Nanobody variants against a Planctomycetota amidohydrolase

The target is an amidohydrolase from a Planctomycetota bacterium: MTAESDDPKAILDRAAPQLAHLWMIRTFLKHAEEVQDHDDVLEVPRALFDAIRAAEPSMEAGDYTRALHKLRGKFPKVEAARDLYLARYREISDHTNHQMAALSLDAAVKALGEIISVKGTG

The starting nanobody, numbered sequentially along its chain, is: QVQLQESGGGLVQPGGSLRLSCAASGRSSSLLIMGWFRQAPGKGREFVASINLLVGSTDYTDSVKGRFTISRDNAKNTMYLQMNNLKPEDTATYYCARRFFFSSSTHADKFRHWGQGTQVTVSS

Structure prediction before any mutation:
Amino acid sequence: MTAESDDPKAILDRAAPQLAHLWMIRTFLKHAEEVQDHDDVLEVPRALFDAIRAAEPSMEAGDYTRALHKLRGKFPKVEAARDLYLARYREISDHTNHQMAALSLDAAVKALGEIISVKGTG
Amino acid sequence: QVQLQESGGGLVQPGGSLRLSCAASGRSSSLLIMGWFRQAPGKGREFVASINLLVGSTDYTDSVKGRFTISRDNAKNTMYLQMNNLKPEDTATYYCARRFFFSSSTHADKFRHWGQGTQVTVSS
Repeated sequence: MTAESDDPKAILDRAAPQLAHLWMIRTFLKHAEEVQDHDDVLEVPRALFDAIRAAEPSMEAGDYTRALHKLRGKFPKVEAARDLYLARYREISDHTNHQMAALSLDAAVKALGEIISVKGTG
Repeated sequence: QVQLQESGGGLVQPGGSLRLSCAASGRSSSLLIMGWFRQAPGKGREFVASINLLVGSTDYTDSVKGRFTISRDNAKNTMYLQMNNLKPEDTATYYCARRFFFSSSTHADKFRHWGQGTQVTVSS
């Protein structure tokens, strides 16, 4: 491990593909007609959006330590949103898009968790 | 706090060229979009061009397409706007700005981090 692997900017840059996946899933769920009548499921795209947006002011200011801290703080709600959608997607729709969104959300959340976790402490 | 500093403005004749620079005081994350806006007297700031630092894709307002090119030099933490075939209507104060990749793309009111501006004057 090098000092770069502990560098908040480097961690956030490595997270970028997973944040992009979460953004696409959020966009799909926010606009999916079959989700609009399920208020609890609509919290899923909100949680994804809130986690991404929590880092925004700090990223723009170049304060990557604070940006990473904000993302880490929101991550438990992202995990809960993933768990909720995985439990509910089959009853919302049989459409393949929801099956792929569930698979993609689970994979992206797992990968993001690995990238932003505090290494070497436990 | 990163600071953004524009340079390279000046007075040019119609048809001339200028290269604007936007130097950042620190490293820029790939999760940022850098952009150029301009403001003519009595008008609001209008979008000119942007570059996505993750994938390198660019966007331009219609009136500058084919004439202006945005680019970056990550080693120098600097973004550029090459302006060719300048016209009197390009006269404005030019500002660089940056925003988070996952936010609204082109409206000036969505940017919170700005440089001080550099004047470009194209005299007929």

All structures and effects on binding described here are computational predictions, not measurements.

1. With L32->F, the binder's predicted hold on the target loosens sharply relative to the starting design, which stays the reference (the best design so far). In the reference, L32 of CDR1 rests against target M59. The variant cannot be placed reliably on the target, so its contacts are unknown, but a rigid aromatic ring may be too bulky here.

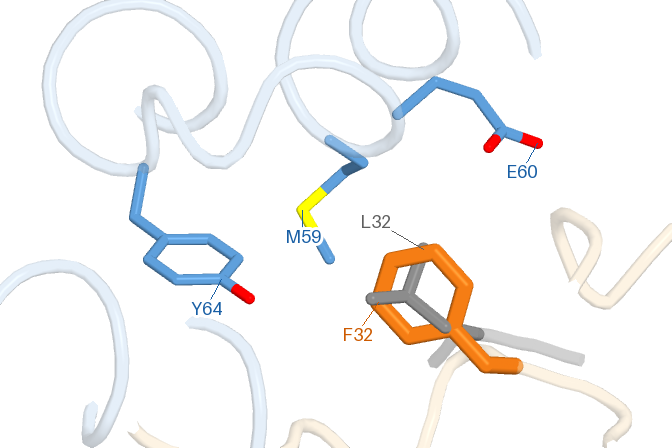
L32->F near target M59, E60 and Y64, with the old side chain in gray, the new one in orange and target residues in blue. Dashes in these pictures mark polar contacts in a single prediction; the text follows the consensus of the predictions, so the two can differ.

2. The binder bearing R27->Q in CDR1 and H113->Y in CDR3 is predicted to stick far less well than the reference. Binder R27 forms a salt bridge with target D7, lies against the like-charged target K9 and hydrogen-bonds through its backbone to target Y64. Binder H113 touches target A61. The variant has no dependable binding geometry, and either the lost charge or the larger ring could be responsible. Neither change is kept.

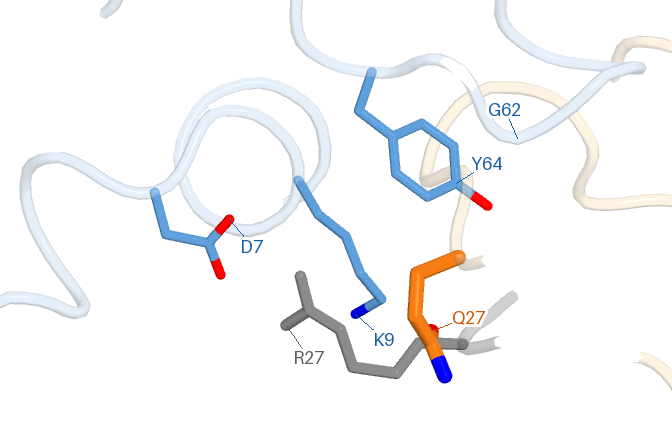
R27->Q near target D7, K9, G62 and Y64, with the variant overlaid on the reference pose.

3. The CDR1 pair R27->M and S28->R appears to compromise predicted binding severely and is discarded. Methionine cannot replace the salt bridge to target D7. Binder S28 only grazes target K9 and Y64, and an arginine there could be repelled by the lysine. These explanations are tentative, since the variant's position on the target is again uncertain.

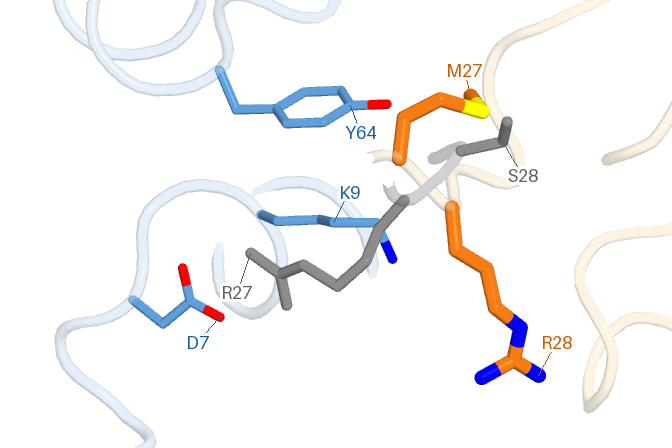
R27->M and S28->R near target D7, K9 and Y64.

4. With S28->T and S30->V in CDR1, the modelled hold tightens, and this variant becomes the reference. Binder T28 remains at the fringe of target K9 and Y64. Binder V30 gives up serine's side-chain hydrogen bond to target D13, but keeps the backbone bond and now lies against that residue. Binder L32, F100 and R112 also gain close contact with target E60, R53 and E56, respectively. The β-branched side chains may steady the loop, although their separate contributions are unknown.

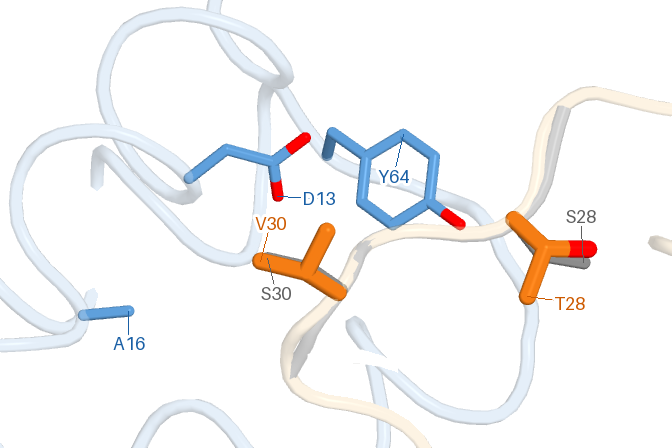
S30->V and S28->T near target D13, A16 and Y64.

5. The binder bearing S104->E in CDR3 is expected to stick better than the reference and replaces it. The serine has no lasting contact with the target, whereas the longer glutamate lies along target W23 and forms a salt bridge with target R26. This new pairing probably outweighs the close contacts lost between binder F100, R112 and H113 and target R53, E56 and A61, respectively.

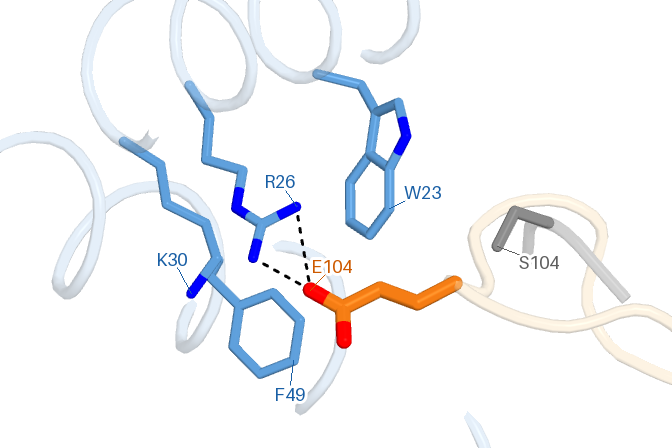
S104->E near target W23, R26, K30 and F49.

6. In the prediction, R112->S in CDR3 appears to compromise binding, and the arginine is retained. Binder R112 forms salt bridges with target E56 and E60, while serine offers only a hydrogen bond to E60. A short, neutral side chain seems a poor match for this acidic stretch of helix.

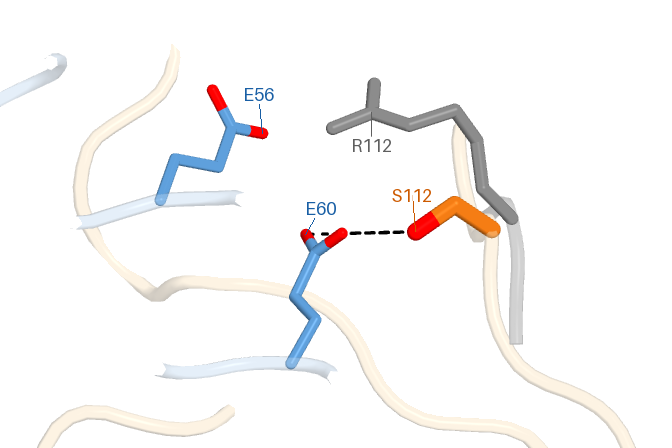
R112->S near target E56 and E60.

7. With L54->T in CDR2 and F102->Y in CDR3, the computed hold loosens, so the reference stands. Binder L54 sits against target A16, which threonine scarcely reaches. Binder F102 nestles among target L19, A20, W23 and I52, with a backbone hydrogen bond to target R53. Tyrosine instead lies against target F49, I52, R53 and E56 and hydrogen-bonds to E56, while binder F100 loses close contact with target E60. The hydroxyl may draw the ring out of its hydrophobic site, but the change at 54 could also contribute.

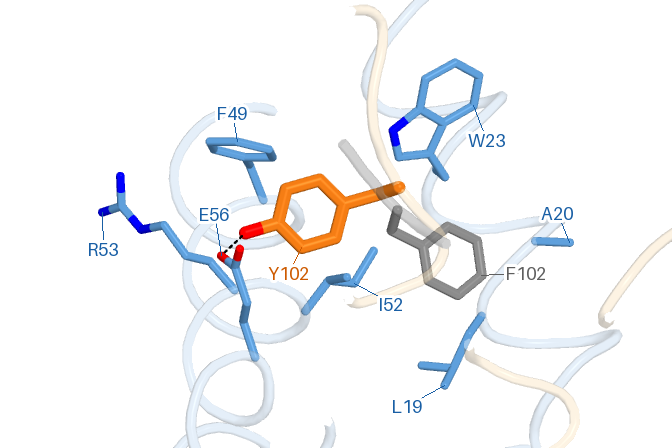
F102->Y near target L19, A20, W23, F49, I52, R53 and E56.

8. The binder bearing R27->Y and S103->N is predicted to stick much less well than the reference and is set aside. Binder Y27 preserves the contact with target K9 and the backbone bond to target Y64, but not the salt bridge to target D7. In CDR3, S103 only brushes target W23 and R53, whereas asparagine hydrogen-bonds to target E56. Binder F100 and H113 regain contact with target R53 and A61. These gains do not compensate, possibly because position 27 again lacks a positive charge.

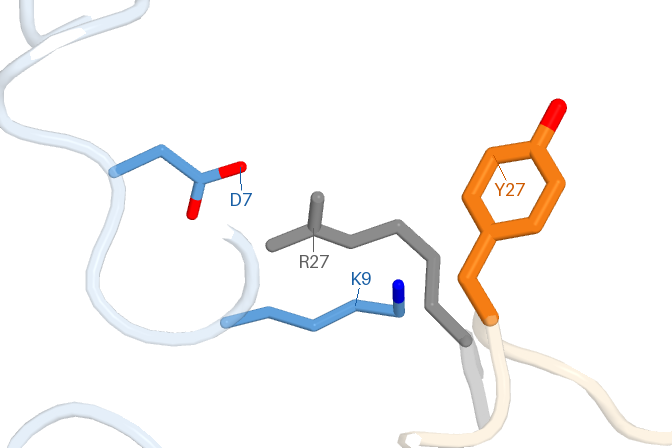
R27->Y near target D7 and K9.

9. The CDR3 pair F100->W and S105->G appears to weaken predicted binding greatly and is not kept. Binder F100 lies against target I52, E56, M59 and E60. Tryptophan keeps the backbone bond to E60 and hydrogen-bonds to the I52 backbone, but its ring settles against target L19, E56 and M59. Binder F102 loses its backbone bond to target R53, and binder R112 approaches that like charge. Position 105 makes no stable contact in either form. The larger ring may displace the loop, or glycine may make it too flexible.

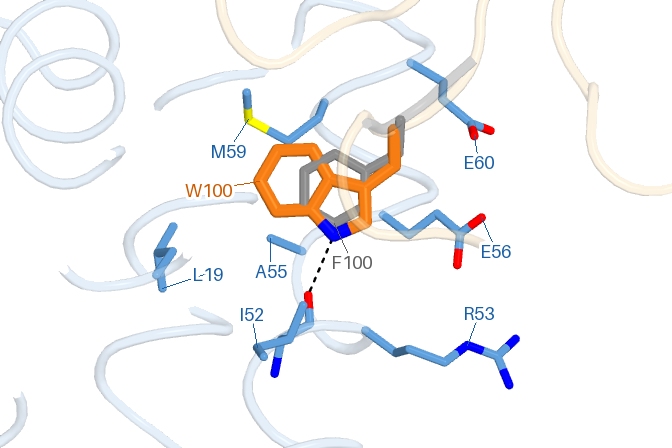
F100->W near target L19, I52, R53, A55, E56, M59 and E60.

10. With R27->K and L54->M, the predicted hold is essentially unchanged, and the reference stays. Binder K27 keeps the contact with target K9 and the backbone bond to target Y64, without a salt bridge to target D7. Binder M54 covers target A16 as leucine does. Unless the changes offset each other, that salt bridge is dispensable, and a positive charge at 27 may matter more than its exact pairing.

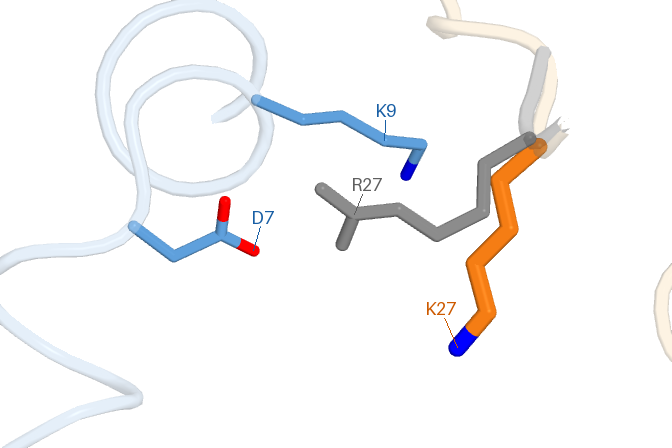
R27->K near target D7 and K9.

11. The binder bearing S103->L is expected to stick less well than the reference, so serine remains. The light touch of binder S103 on target W23 and R53 gives way to no persistent contact, and neighboring binder F102 loses its backbone bond to target R53. Leucine thus buries no hydrophobic surface against the target and may disturb the loop.

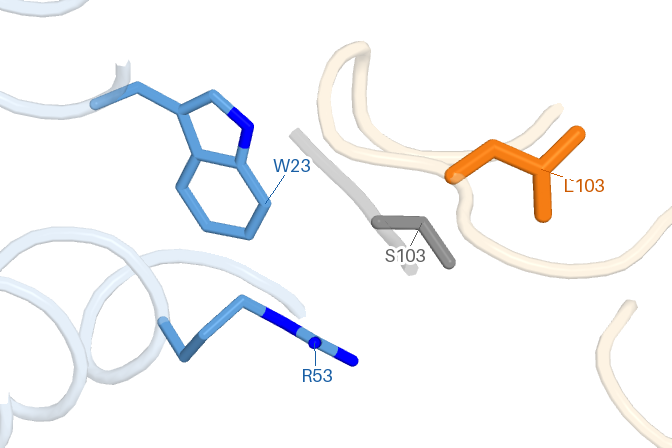
S103->L near target W23 and R53.

12. Combining L32->M with F100->W appears to compromise modelled binding heavily, and both are dropped. Binder M32 keeps leucine's contact with target M59 but not with E60. Binder W100 spreads over target L19, I52, A55, E56 and M59, retaining its backbone bond to E60. Binder R99 gains a salt bridge to target E56 and contact with E60, and binder R112 meets target P57. In CDR1, however, S29 loses its hydrogen bonds to target D13 and Y64, and V30 its backbone bond to D13. The new CDR3 contacts may come at the cost of seating CDR1.

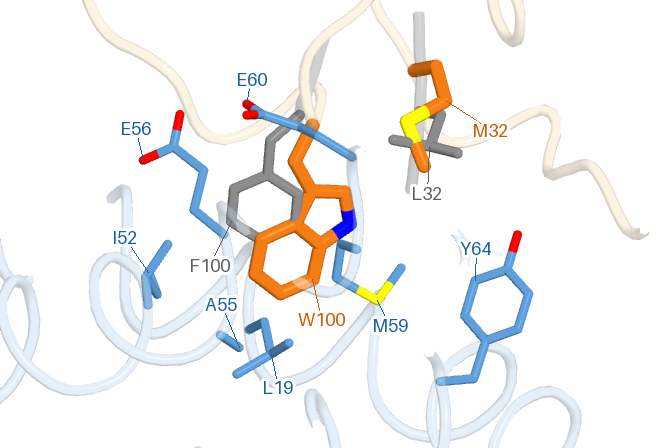
F100->W and L32->M near target L19, I52, A55, E56, M59, E60 and Y64.

13. With F111->Y and R112->S in CDR3, the computed hold loosens, and the reference is unchanged. Neither aromatic residue at 111 engages the target consistently. Binder S112 again trades the salt bridges with target E56 and E60 for a hydrogen bond to E60. Binder H113 gains a bond to the target E60 backbone and contact with A61, yet the outcome resembles variant 6, suggesting that the missing arginine accounts for it.

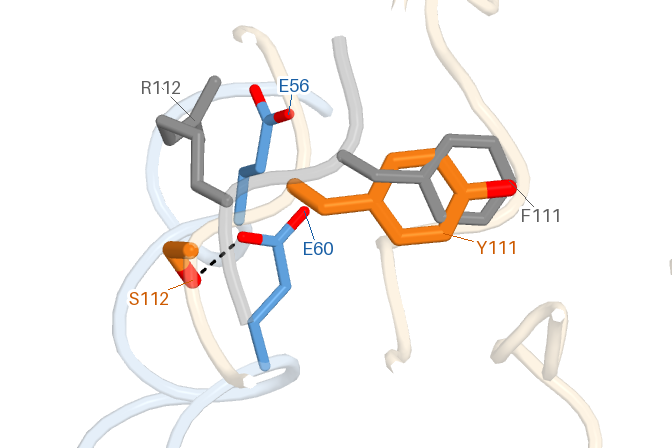
R112->S and F111->Y, with target E56 and E60.

14. The binder bearing T28->P and R112->K is predicted to stick less well than the reference and is not adopted. Proline skims target K9 and Y64 as threonine does, but adjacent binder R27 loses its salt bridge to target D7 and its backbone bond to Y64. Despite its charge, binder K112 forms no steady contact with target E56 or E60. Binder L32 also leaves target E60, while H113 touches target A61. Proline may distort CDR1, and lysine may lack the broad bonding surface of arginine.

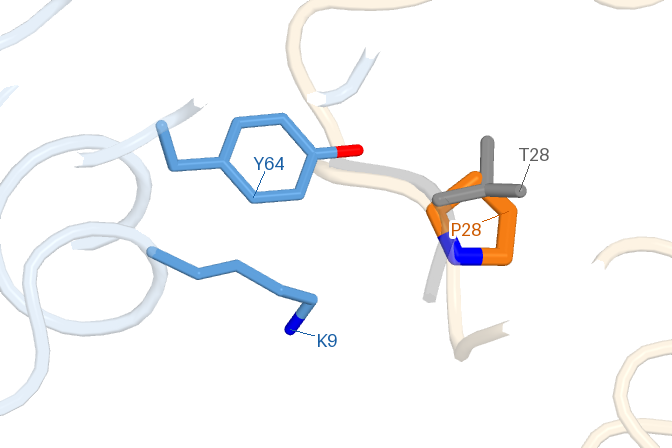
T28->P near target K9 and Y64.

15. Pairing T28->G with R112->S appears to reduce predicted binding drastically, so neither is carried forward. Binder G28 stays marginal to target K9 and Y64, and binder S112 again keeps only a hydrogen bond to target E60. Binder L32 loses contact with target E60, and F102 its backbone bond to target R53. The drop exceeds that for R112->S alone, which implicates glycine, perhaps through a more mobile CDR1.

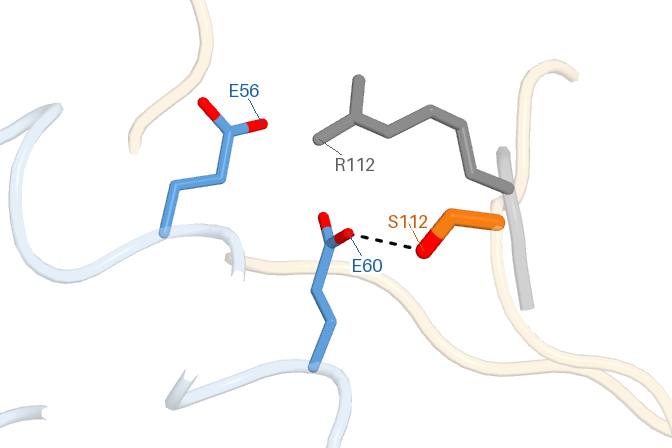
R112->S near target E56 and E60.

The best design is variant 5, which carries S28->T, S30->V and S104->E, has a confidently modelled interface and is predicted to bind better than the start: QVQLQESGGGLVQPGGSLRLSCAASGRTSVLLIMGWFRQAPGKGREFVASINLLVGSTDYTDSVKGRFTISRDNAKNTMYLQMNNLKPEDTATYYCARRFFFSESTHADKFRHWGQGTQVTVSS

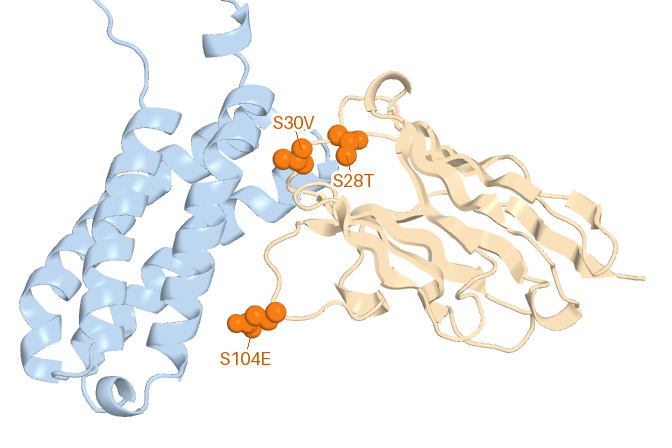
The final complex, with the target in pale blue, the binder in pale orange and side chains that differ from the start as orange spheres.

Against this largely helical site, the predictions favor a hydrophobic center flanked by complementary charges. The center consists of binder L31 and L32 against target M59, F100 along target I52, E56, M59 and E60, and F102 against target L19, A20, W23 and I52. Leucine or methionine at binder position 54 covers target A16. At the edges, the predictions favor glutamate at 104 for target R26, arginine at 112 for target E56 and E60, and arginine or lysine at 27. Binder S29 and the V30 backbone anchor CDR1 to target D13 and Y64, with T28 and V30 favored as a pair. Binder V2 and R98 hydrogen-bond to the backbone of target A61 and E60, respectively.

The predictions argue directly against phenylalanine at binder position 32, leucine at 103 and serine at 112. Neutral residues at 27, glycine, proline or arginine at 28, tryptophan at 100, tyrosine at 102 and lysine at 112 also look unfavorable, although they are tested only alongside other changes.